Biochemist: The target is the peptidase propeptide and YPEB domain-containing protein from Roseovarius.

Target sequence: MTRIIALALAITAGTMAQASDNYIKIDPAKIQQIETLLTEQGYDVRKIEMDDGLYEADALKDGARYEFNLLRDLSVMETELAKAEQIRTLLTEQGYDLQKVEMDDGRYEAYALKDGVRYEIDLSRDLTVVKTEIDD

Starting minibinder: PSEKELVARAISELIEEIKRIPEPSERMPRLNILAEILDIAAENGLIEIDDAKSLVKRIYKVMKEIEEELARQQ

Folding the sequences together gives this model.
């Protein structure tokens, strides 16, 4: 309780003077930032939109589709890009032909082929496989 | 509960408290402030990012409902 009160006081002093009534509005500068970072990492950006208060970026890299679901402040974007590469490496080393990855910080879903069979693979934030099932 | 859990609970409770304000035009500015607080908390690692994304979606939904309510008052 005491720590929450101190946090609320610090945030109130800093953020109430900066409050915006445009929280749900798309910011073109954020779209440009997302596109630049993805392009710098070798992605072919297909689409960026706002959905449910998050930026959704749809991009292609190395024959696979990636969906990134990013907070408005983009604070975790570089970490998500690094994890996307780790997931690709991990699954490719296990013999999967990666088709699509949905990147939702802490919840990752990969869709891949192995020996002609389609799999849905769920990974945790630390990239531990938590579920593997055949995707008929 | 962890400090991150306490932050997430506090923001969640504030959303529900704001929802109880009778006048929708009074709810919207408070939700905007809370959303900025949530952005800063996430940026500074004060909340689990999964929780931040869930709360963002919740705030967004409430804001859309307020917009619909305000439109009906026309």
């Amino acid at each position: 309780m005491t720590r929450i009160i101190a946090l609320a006081l610090a945030i109130t002093a800093g953020t109430m003077a900066q409050a915006s009534d445009n929280y749900i509005k798309i910011d073109p500068a954020k779209i440009q930032q997302i596109e630049t970072l993805l392009t710098e990492q070798g992605y072919d950006v297909r689409k960026i939109e706002m959905d449910d208060g998050l930026y959704e970026a749809d991009a292609l890299k190395d024959g696979a589709r990636y969906e990134f679901n990013l907070l408005r402040d983009l604070s975790v974007m570089e970490t998500e890009l690094a994890k996307a590469e780790q997931i690709r490496t991990l699954l490719t080393e296990q013999g999967y032909d990666l088709q699509k990855v949905e990147m939702d910080d802490g919840r990752y879903e990969a869709y891949a082929l192995k020996d002609g069979v389609r799999y849905e693979i769920d990974l945790s934030r630390d990239l531990t496989v938590v579920k593997t099932e055949i995707d008929d | 509960p962890s400090e991150k859990e306490l932050v997430a609970r506090a923001i969640s409770e504030l959303i529900e408290e704001i929802k109880r304000i009778p006048e929708p035009s009074e709810r919207m500015p408070r939700l905007n402030i809370l959303a900025e607080i949530l952005d800063i908390a996430a940026e500074n690692g004060l909340i689990e990012i999964d929780d931040a994304k869930s709360l963002v979606k919740r705030i967004y939904k409430v804001m859309k409902e307020i917009e619909e309510e305000l439109a009906r008052q026309q």

Structural biologist: All structures and binding effects here are computed predictions, not experimental measurements.

Biochemist: How does the binder variant D39→K + K53→R + E65→M compare with the start?

Structural biologist: It probably underperforms, so the start remains the parent, the design we build on. The swaps reverse a charge on helix 2, and enlarge a basic group and remove an acid on helix 3. Neither binder is placed reliably on the target, so contacts can't explain the drop.

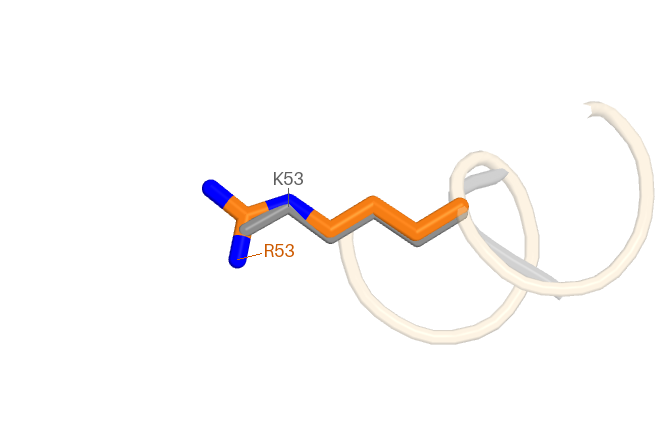
K53→R with the old binder overlaid on the new pose, old side chain gray and new orange; target residues, blue in these close-ups, are too distant to appear. Each close-up shows one of several predicted models, with close polar atoms joined by dashes; the text counts only contacts that most of the models share.

Biochemist: Does A42→L strengthen, weaken or preserve binding?

Structural biologist: Preserves it, by this estimate. A larger hydrophobic side chain on helix 2 leaves the docking just as uncertain, and the swap isn't kept.

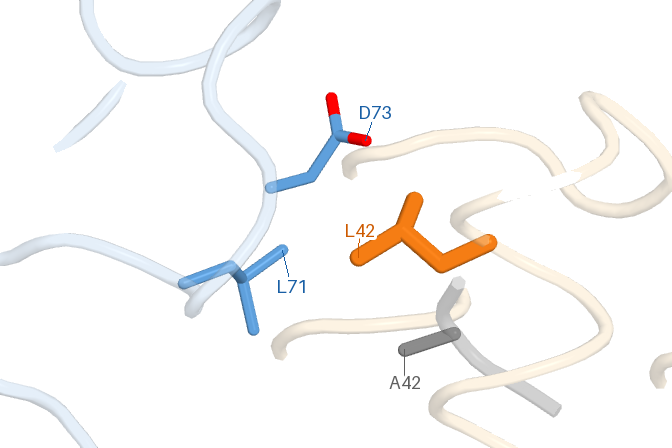
A42→L with target L71 and D73.

Biochemist: Does N32→R reduce binding?

Structural biologist: Yes, it's predicted to. A short neutral amide on helix 2 becomes long and positive, but there's no dependable interface to show why that hurts. Asparagine stays.

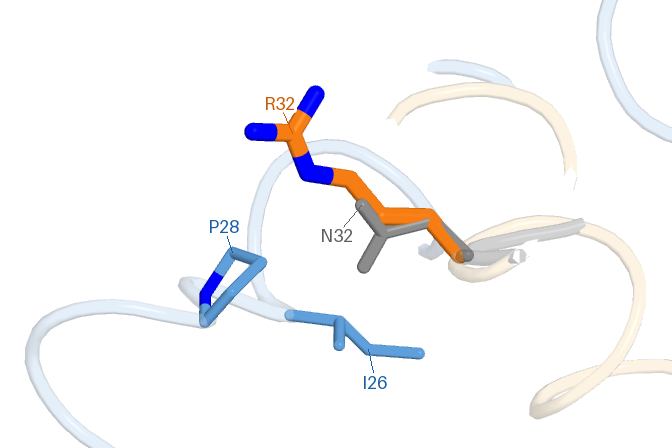
N32→R with target I26 and P28, the old binder overlaid on the new pose.

Biochemist: With D50→S, does the binder become less sticky?

Structural biologist: No, it's predicted to be stickier, and becomes the parent. The binder now settles into a definite position, with this helix 3 serine just brushing target R125. So slight a contact doesn't explain the gain.

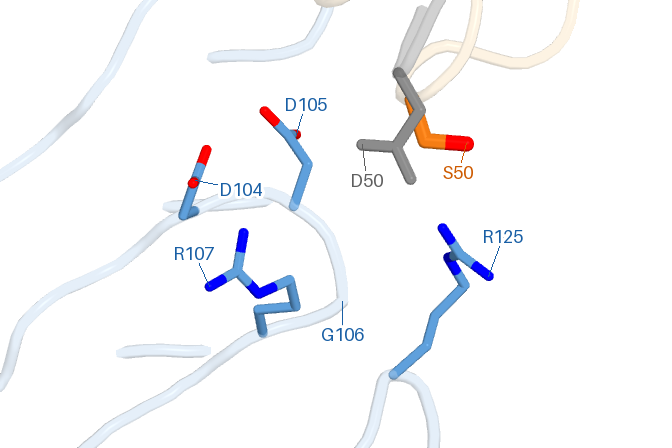
D50→S with target D104, D105 and R125.

Biochemist: How does Q73→L fare against that parent?

Structural biologist: It probably matches it, and isn't kept. Neither side chain, at the end of helix 3, holds a contact with the target. Binder K57 gains one with target L54, without evident benefit.

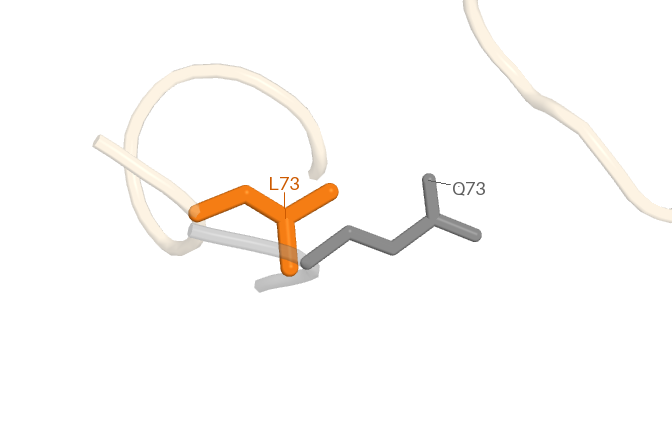
Q73→L, with no target residue near enough to draw.

Biochemist: What's your estimate for N32→L + K53→R + Y60→R?

Structural biologist: Much weaker predicted binding, with no settled placement. In the parent, binder N32 hydrogen-bonds to the backbone of target Y23, which leucine's side chain can't do. Binder K53 lies against target L54 and L71, hydrogen-bonds to the N69 backbone and forms salt bridges with D104 and D105. Binder Y60 rests on target I24, D52 and G53. Any of these swaps could be responsible.

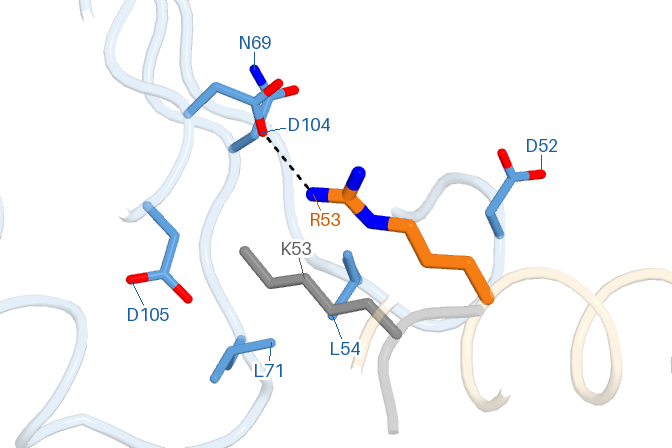
K53→R with target L54, N69, L71, D104 and D105.

Biochemist: Does A42→G + K53→A + E67→I reduce binding?

Structural biologist: Yes, sharply in the prediction, and the docking becomes uncertain. Alanine has neither the reach nor the charge for binder K53's contacts. Binder A42 only grazes target L71, D73 and S75, though glycine could loosen its helix, and binder E67 touches target I24. Their effects can't be separated here.

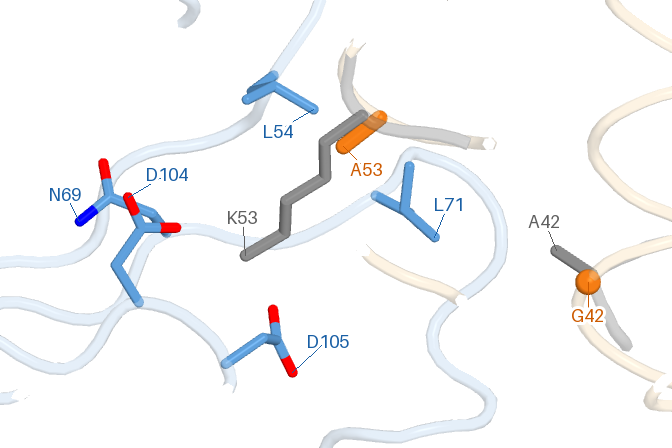
K53→A and A42→G overlaid on the parent's pose, with target L54, L71, D104 and D105.

Biochemist: Is the binder less sticky with K53→H alone?

Structural biologist: Yes, less sticky as modelled, and no longer reliably placed. Histidine is shorter and mostly neutral. I infer that this site suits lysine's combination of a flexible hydrocarbon stem for the target's leucines and a positive tip for its acids.

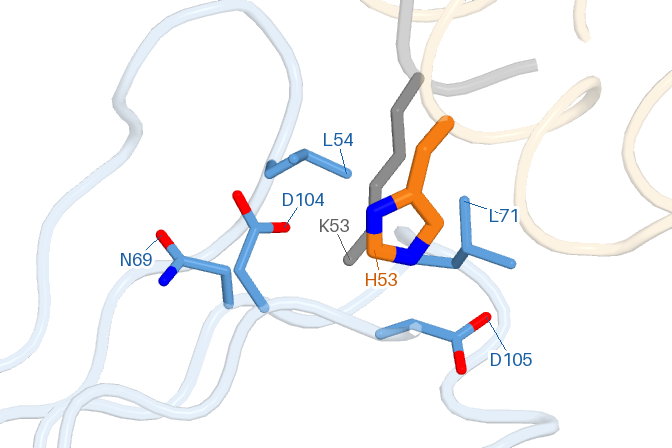
K53→H with target L54, N69, L71, D104 and D105.

Biochemist: How does E67→N compare with the parent?

Structural biologist: It probably underperforms, and its position is unresolved. The parent's glutamate, on helix 3, leans on target I24. Shorter asparagine may miss that contact or support the helix less well.

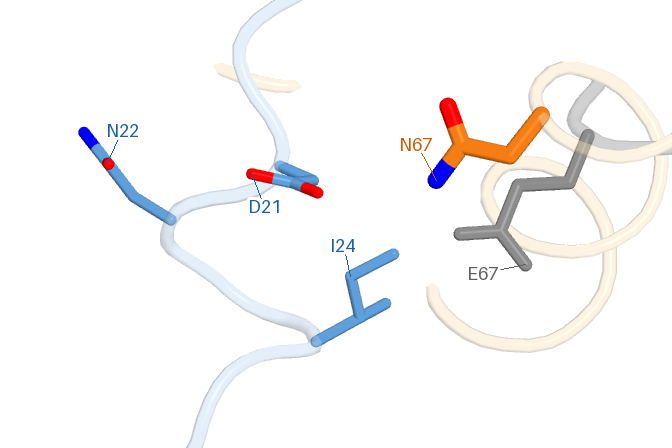
E67→N with target D21, N22 and I24.

Biochemist: Would Y60→V strengthen, weaken or preserve binding?

Structural biologist: Weaken it greatly, by this estimate, leaving no clear binding arrangement. Tyrosine spreads from helix 3 across target I24, D52 and G53. Glycine leaves backbone exposed for a flat ring to cover, and small, branched valine presumably can't span that surface.

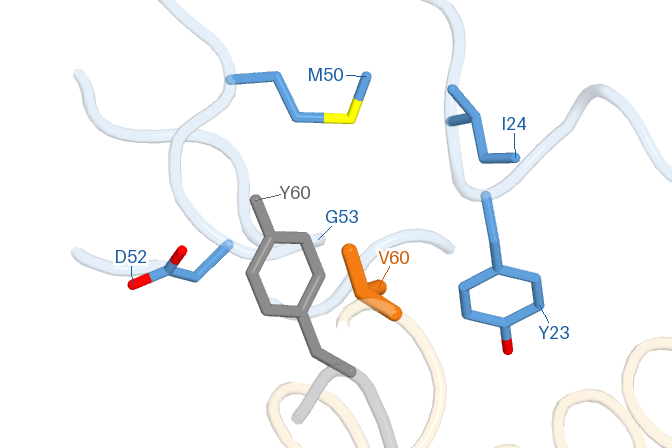
Y60→V with target I24, M50, D52 and G53.

Biochemist: Does I37→D reduce binding?

Structural biologist: No, predicted binding holds. This helix 2 isoleucine has no consistent partner on the target, and aspartate only skims target A8, which may be why such different chemistry is tolerated. Binder K57 also picks up target D52, but the parent stays.

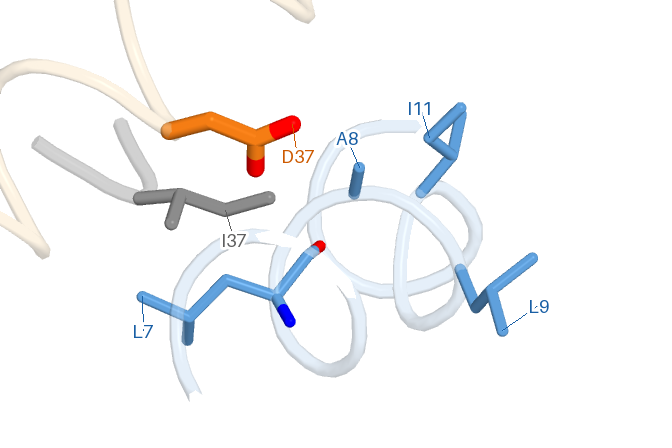
I37→D with target L7, A8, L9 and I11.

Biochemist: Does I49→V make the binder less sticky?

Structural biologist: No, stickier in the prediction, and it's carried forward. On helix 3, isoleucine touches target L71, V76 and D105, while valine, a carbon smaller, keeps only V76. Binder K53 switches a salt bridge from target D104 to E80, and binder I59 meets target Y23. Binder D39 gains contact with target R72 but loses its hydrogen bond to Y23. The smaller side chain may let its neighbours seat better.

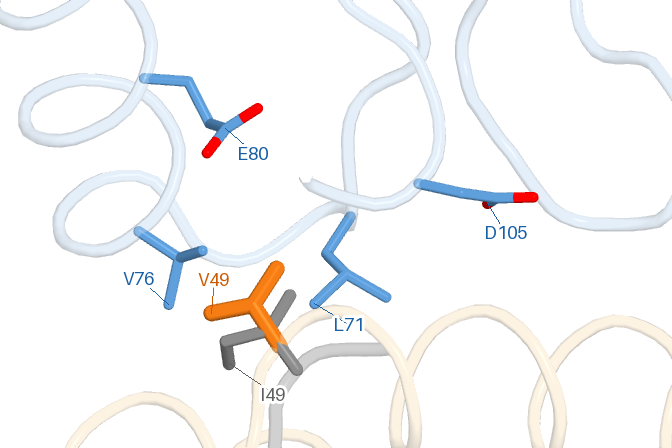
I49→V with target L71, V76, E80 and D105.

Biochemist: Evaluate R30→I + N32→L + Y60→G against this parent.

Structural biologist: It probably underperforms badly, with no trustworthy docking. Glycine removes the ring covering target I24, M50, D52 and G53, and leucine gives up the hydrogen bond to target Y23's backbone. Binder R30 has no lasting target contact. Losing tyrosine fits the Y60→V result, although the other swaps may contribute.

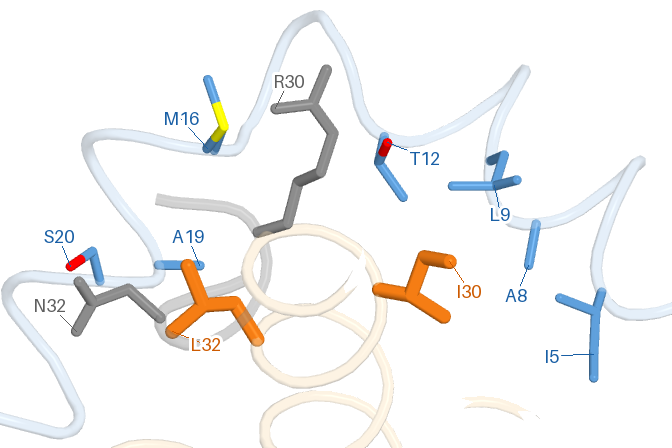
N32→L and R30→I with target residues including M16, A19 and S20.

Biochemist: What do you expect from A42→I + I59→R + E67→I?

Structural biologist: Far weaker binding, by this estimate, and an uncertain placement. Arginine puts a charge where binder I59 makes a hydrophobic contact with target Y23. The isoleucines add bulk near target L71 and V76 and replace the glutamate beside target I24. No single swap can be blamed.

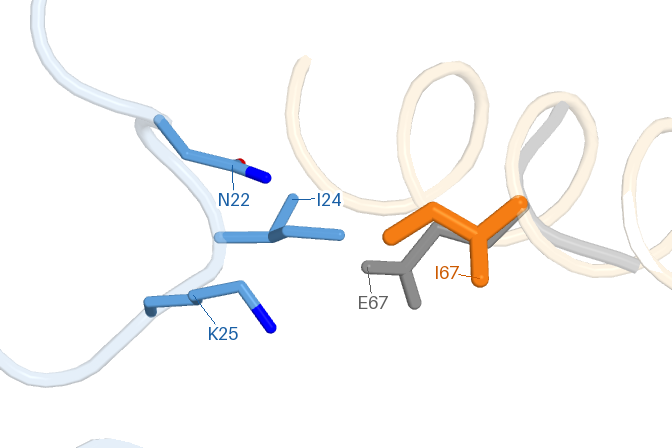
E67→I overlaid on the parent's pose, with target N22, I24 and K25.

Biochemist: Does S50→D + V56→M + M63→Y reduce binding?

Structural biologist: No, predicted binding rises greatly, and all three helix 3 swaps enter the parent. Aspartate turns serine's hydrogen bond with target R125 into a salt bridge and touches D105 and G106. Methionine keeps valine's contacts with target L54 and L71, leaves Y23 and G53, and reaches R72. Tyrosine lies on target I24 and K25, where methionine met Y23 and I24.

The whole binder shifts too. Its L31 meets target I24, and its N32 adds hydrogen bonds to the target backbone at D21 and I24. Binder D39 loses its salt bridge with target R72, and binder A52 leaves target L71. Since removing D50 helped earlier, its value may depend on its surroundings, or the other swaps may outweigh a cost.

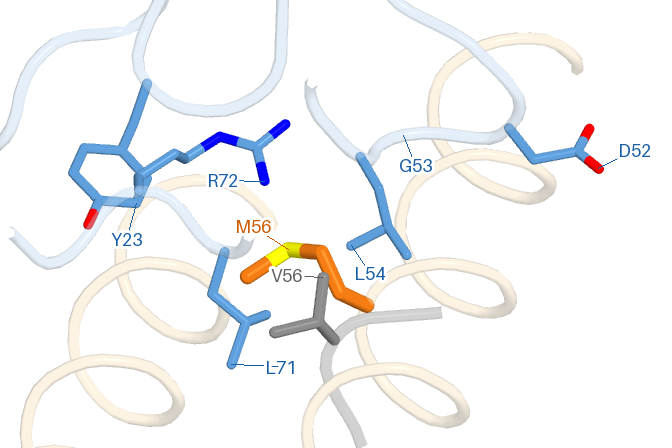
V56→M with target Y23, G53, L54, L71 and R72.

Biochemist: On this parent, does Q73→L make the binder less sticky?

Structural biologist: No, equally sticky as modelled. The position still makes no regular target contact. A salt bridge appears between binder D51 and target R125 without a clear gain, so glutamine stays.

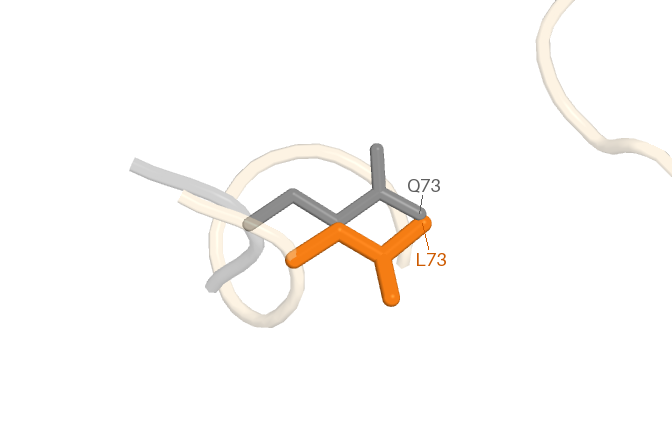
Q73→L, with no target residue within drawing distance.

Biochemist: How does D39→H compare?

Structural biologist: It probably underperforms by a wide margin, and the binder loses its defined position. The helix 2 aspartate hydrogen-bonds to target Y23 in this parent and sits against D73. A bulkier imidazole ring may not fit there, or may accept that bond less well.

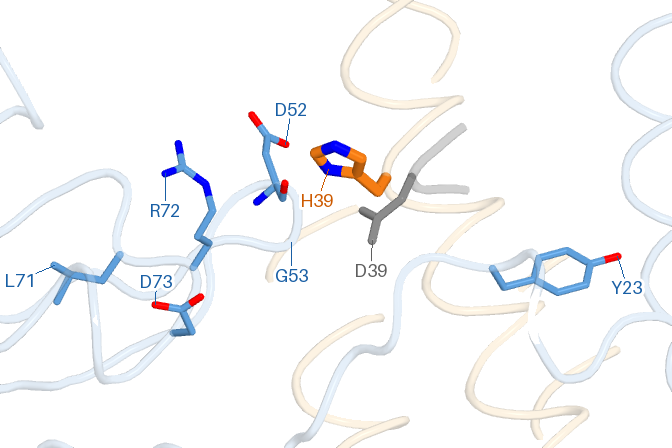
D39→H with target Y23, R72 and D73.

Biochemist: Does E3→M + E43→R + Y63→K strengthen, weaken or preserve binding?

Structural biologist: Weakens it severely, by this estimate, with no reliable complex. Binder E3 hardly reaches target M1. Binder E43 sits beside the like-charged target D73, so arginine might seem helpful, but it comes together with losing the ring against target I24 and K25. Its own effect is unknown, and none of these swaps is kept.

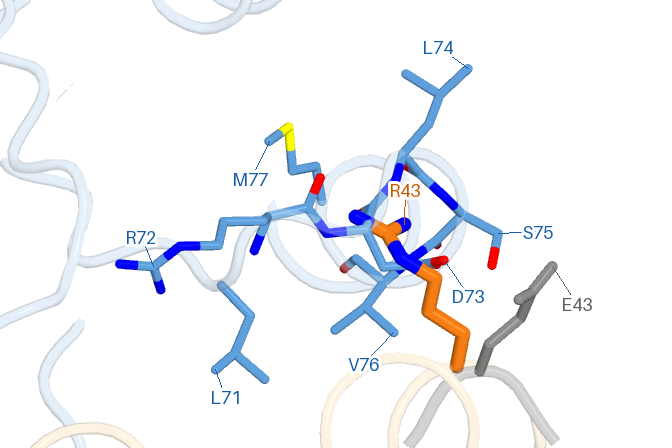
E43→R overlaid on the parent's pose, with target R72, D73 and S75.

Biochemist: Which design comes out best?

Structural biologist: The one carrying I49→V + V56→M + M63→Y, with D50 restored. It has a confidently modelled interface and is predicted to bind far better than the start.

Final sequence: PSEKELVARAISELIEEIKRIPEPSERMPRLNILAEILDIAAENGLIEVDDAKSLMKRIYKVYKEIEEELARQQ

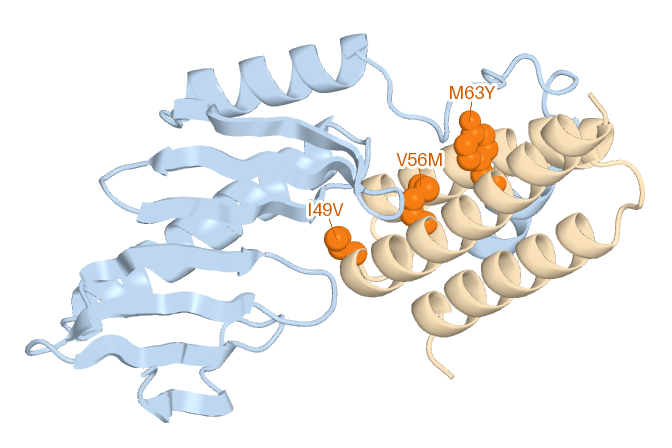
The final complex, target pale blue and binder pale orange, with side chains that differ from the start as orange spheres.

Biochemist: So what does this target want from a binder?

Structural biologist: The predictions favor a face built from helices 2 and 3. Helix 2 supplies short hydrogen-bonding side chains: N32 for the target backbone at D21, Y23 and I24, and D39 for target Y23. Helix 3 supplies a broad ring, Y60, over target I24, M50, D52 and G53, and a long positive side chain, K53, crossing target L54 and L71 to reach E80. Binder position 49 does better with compact valine than isoleucine against target V76.

Binder D50 pairing with target R125, flexible M56 on the target's leucines and aromatic Y63 on target I24 and K25 are favored as a set. Swaps at binder positions 37 and 73 change little. The predictions argue against histidine at binder position 39 or 53, arginine at 32, asparagine at 67 and a small side chain at 60.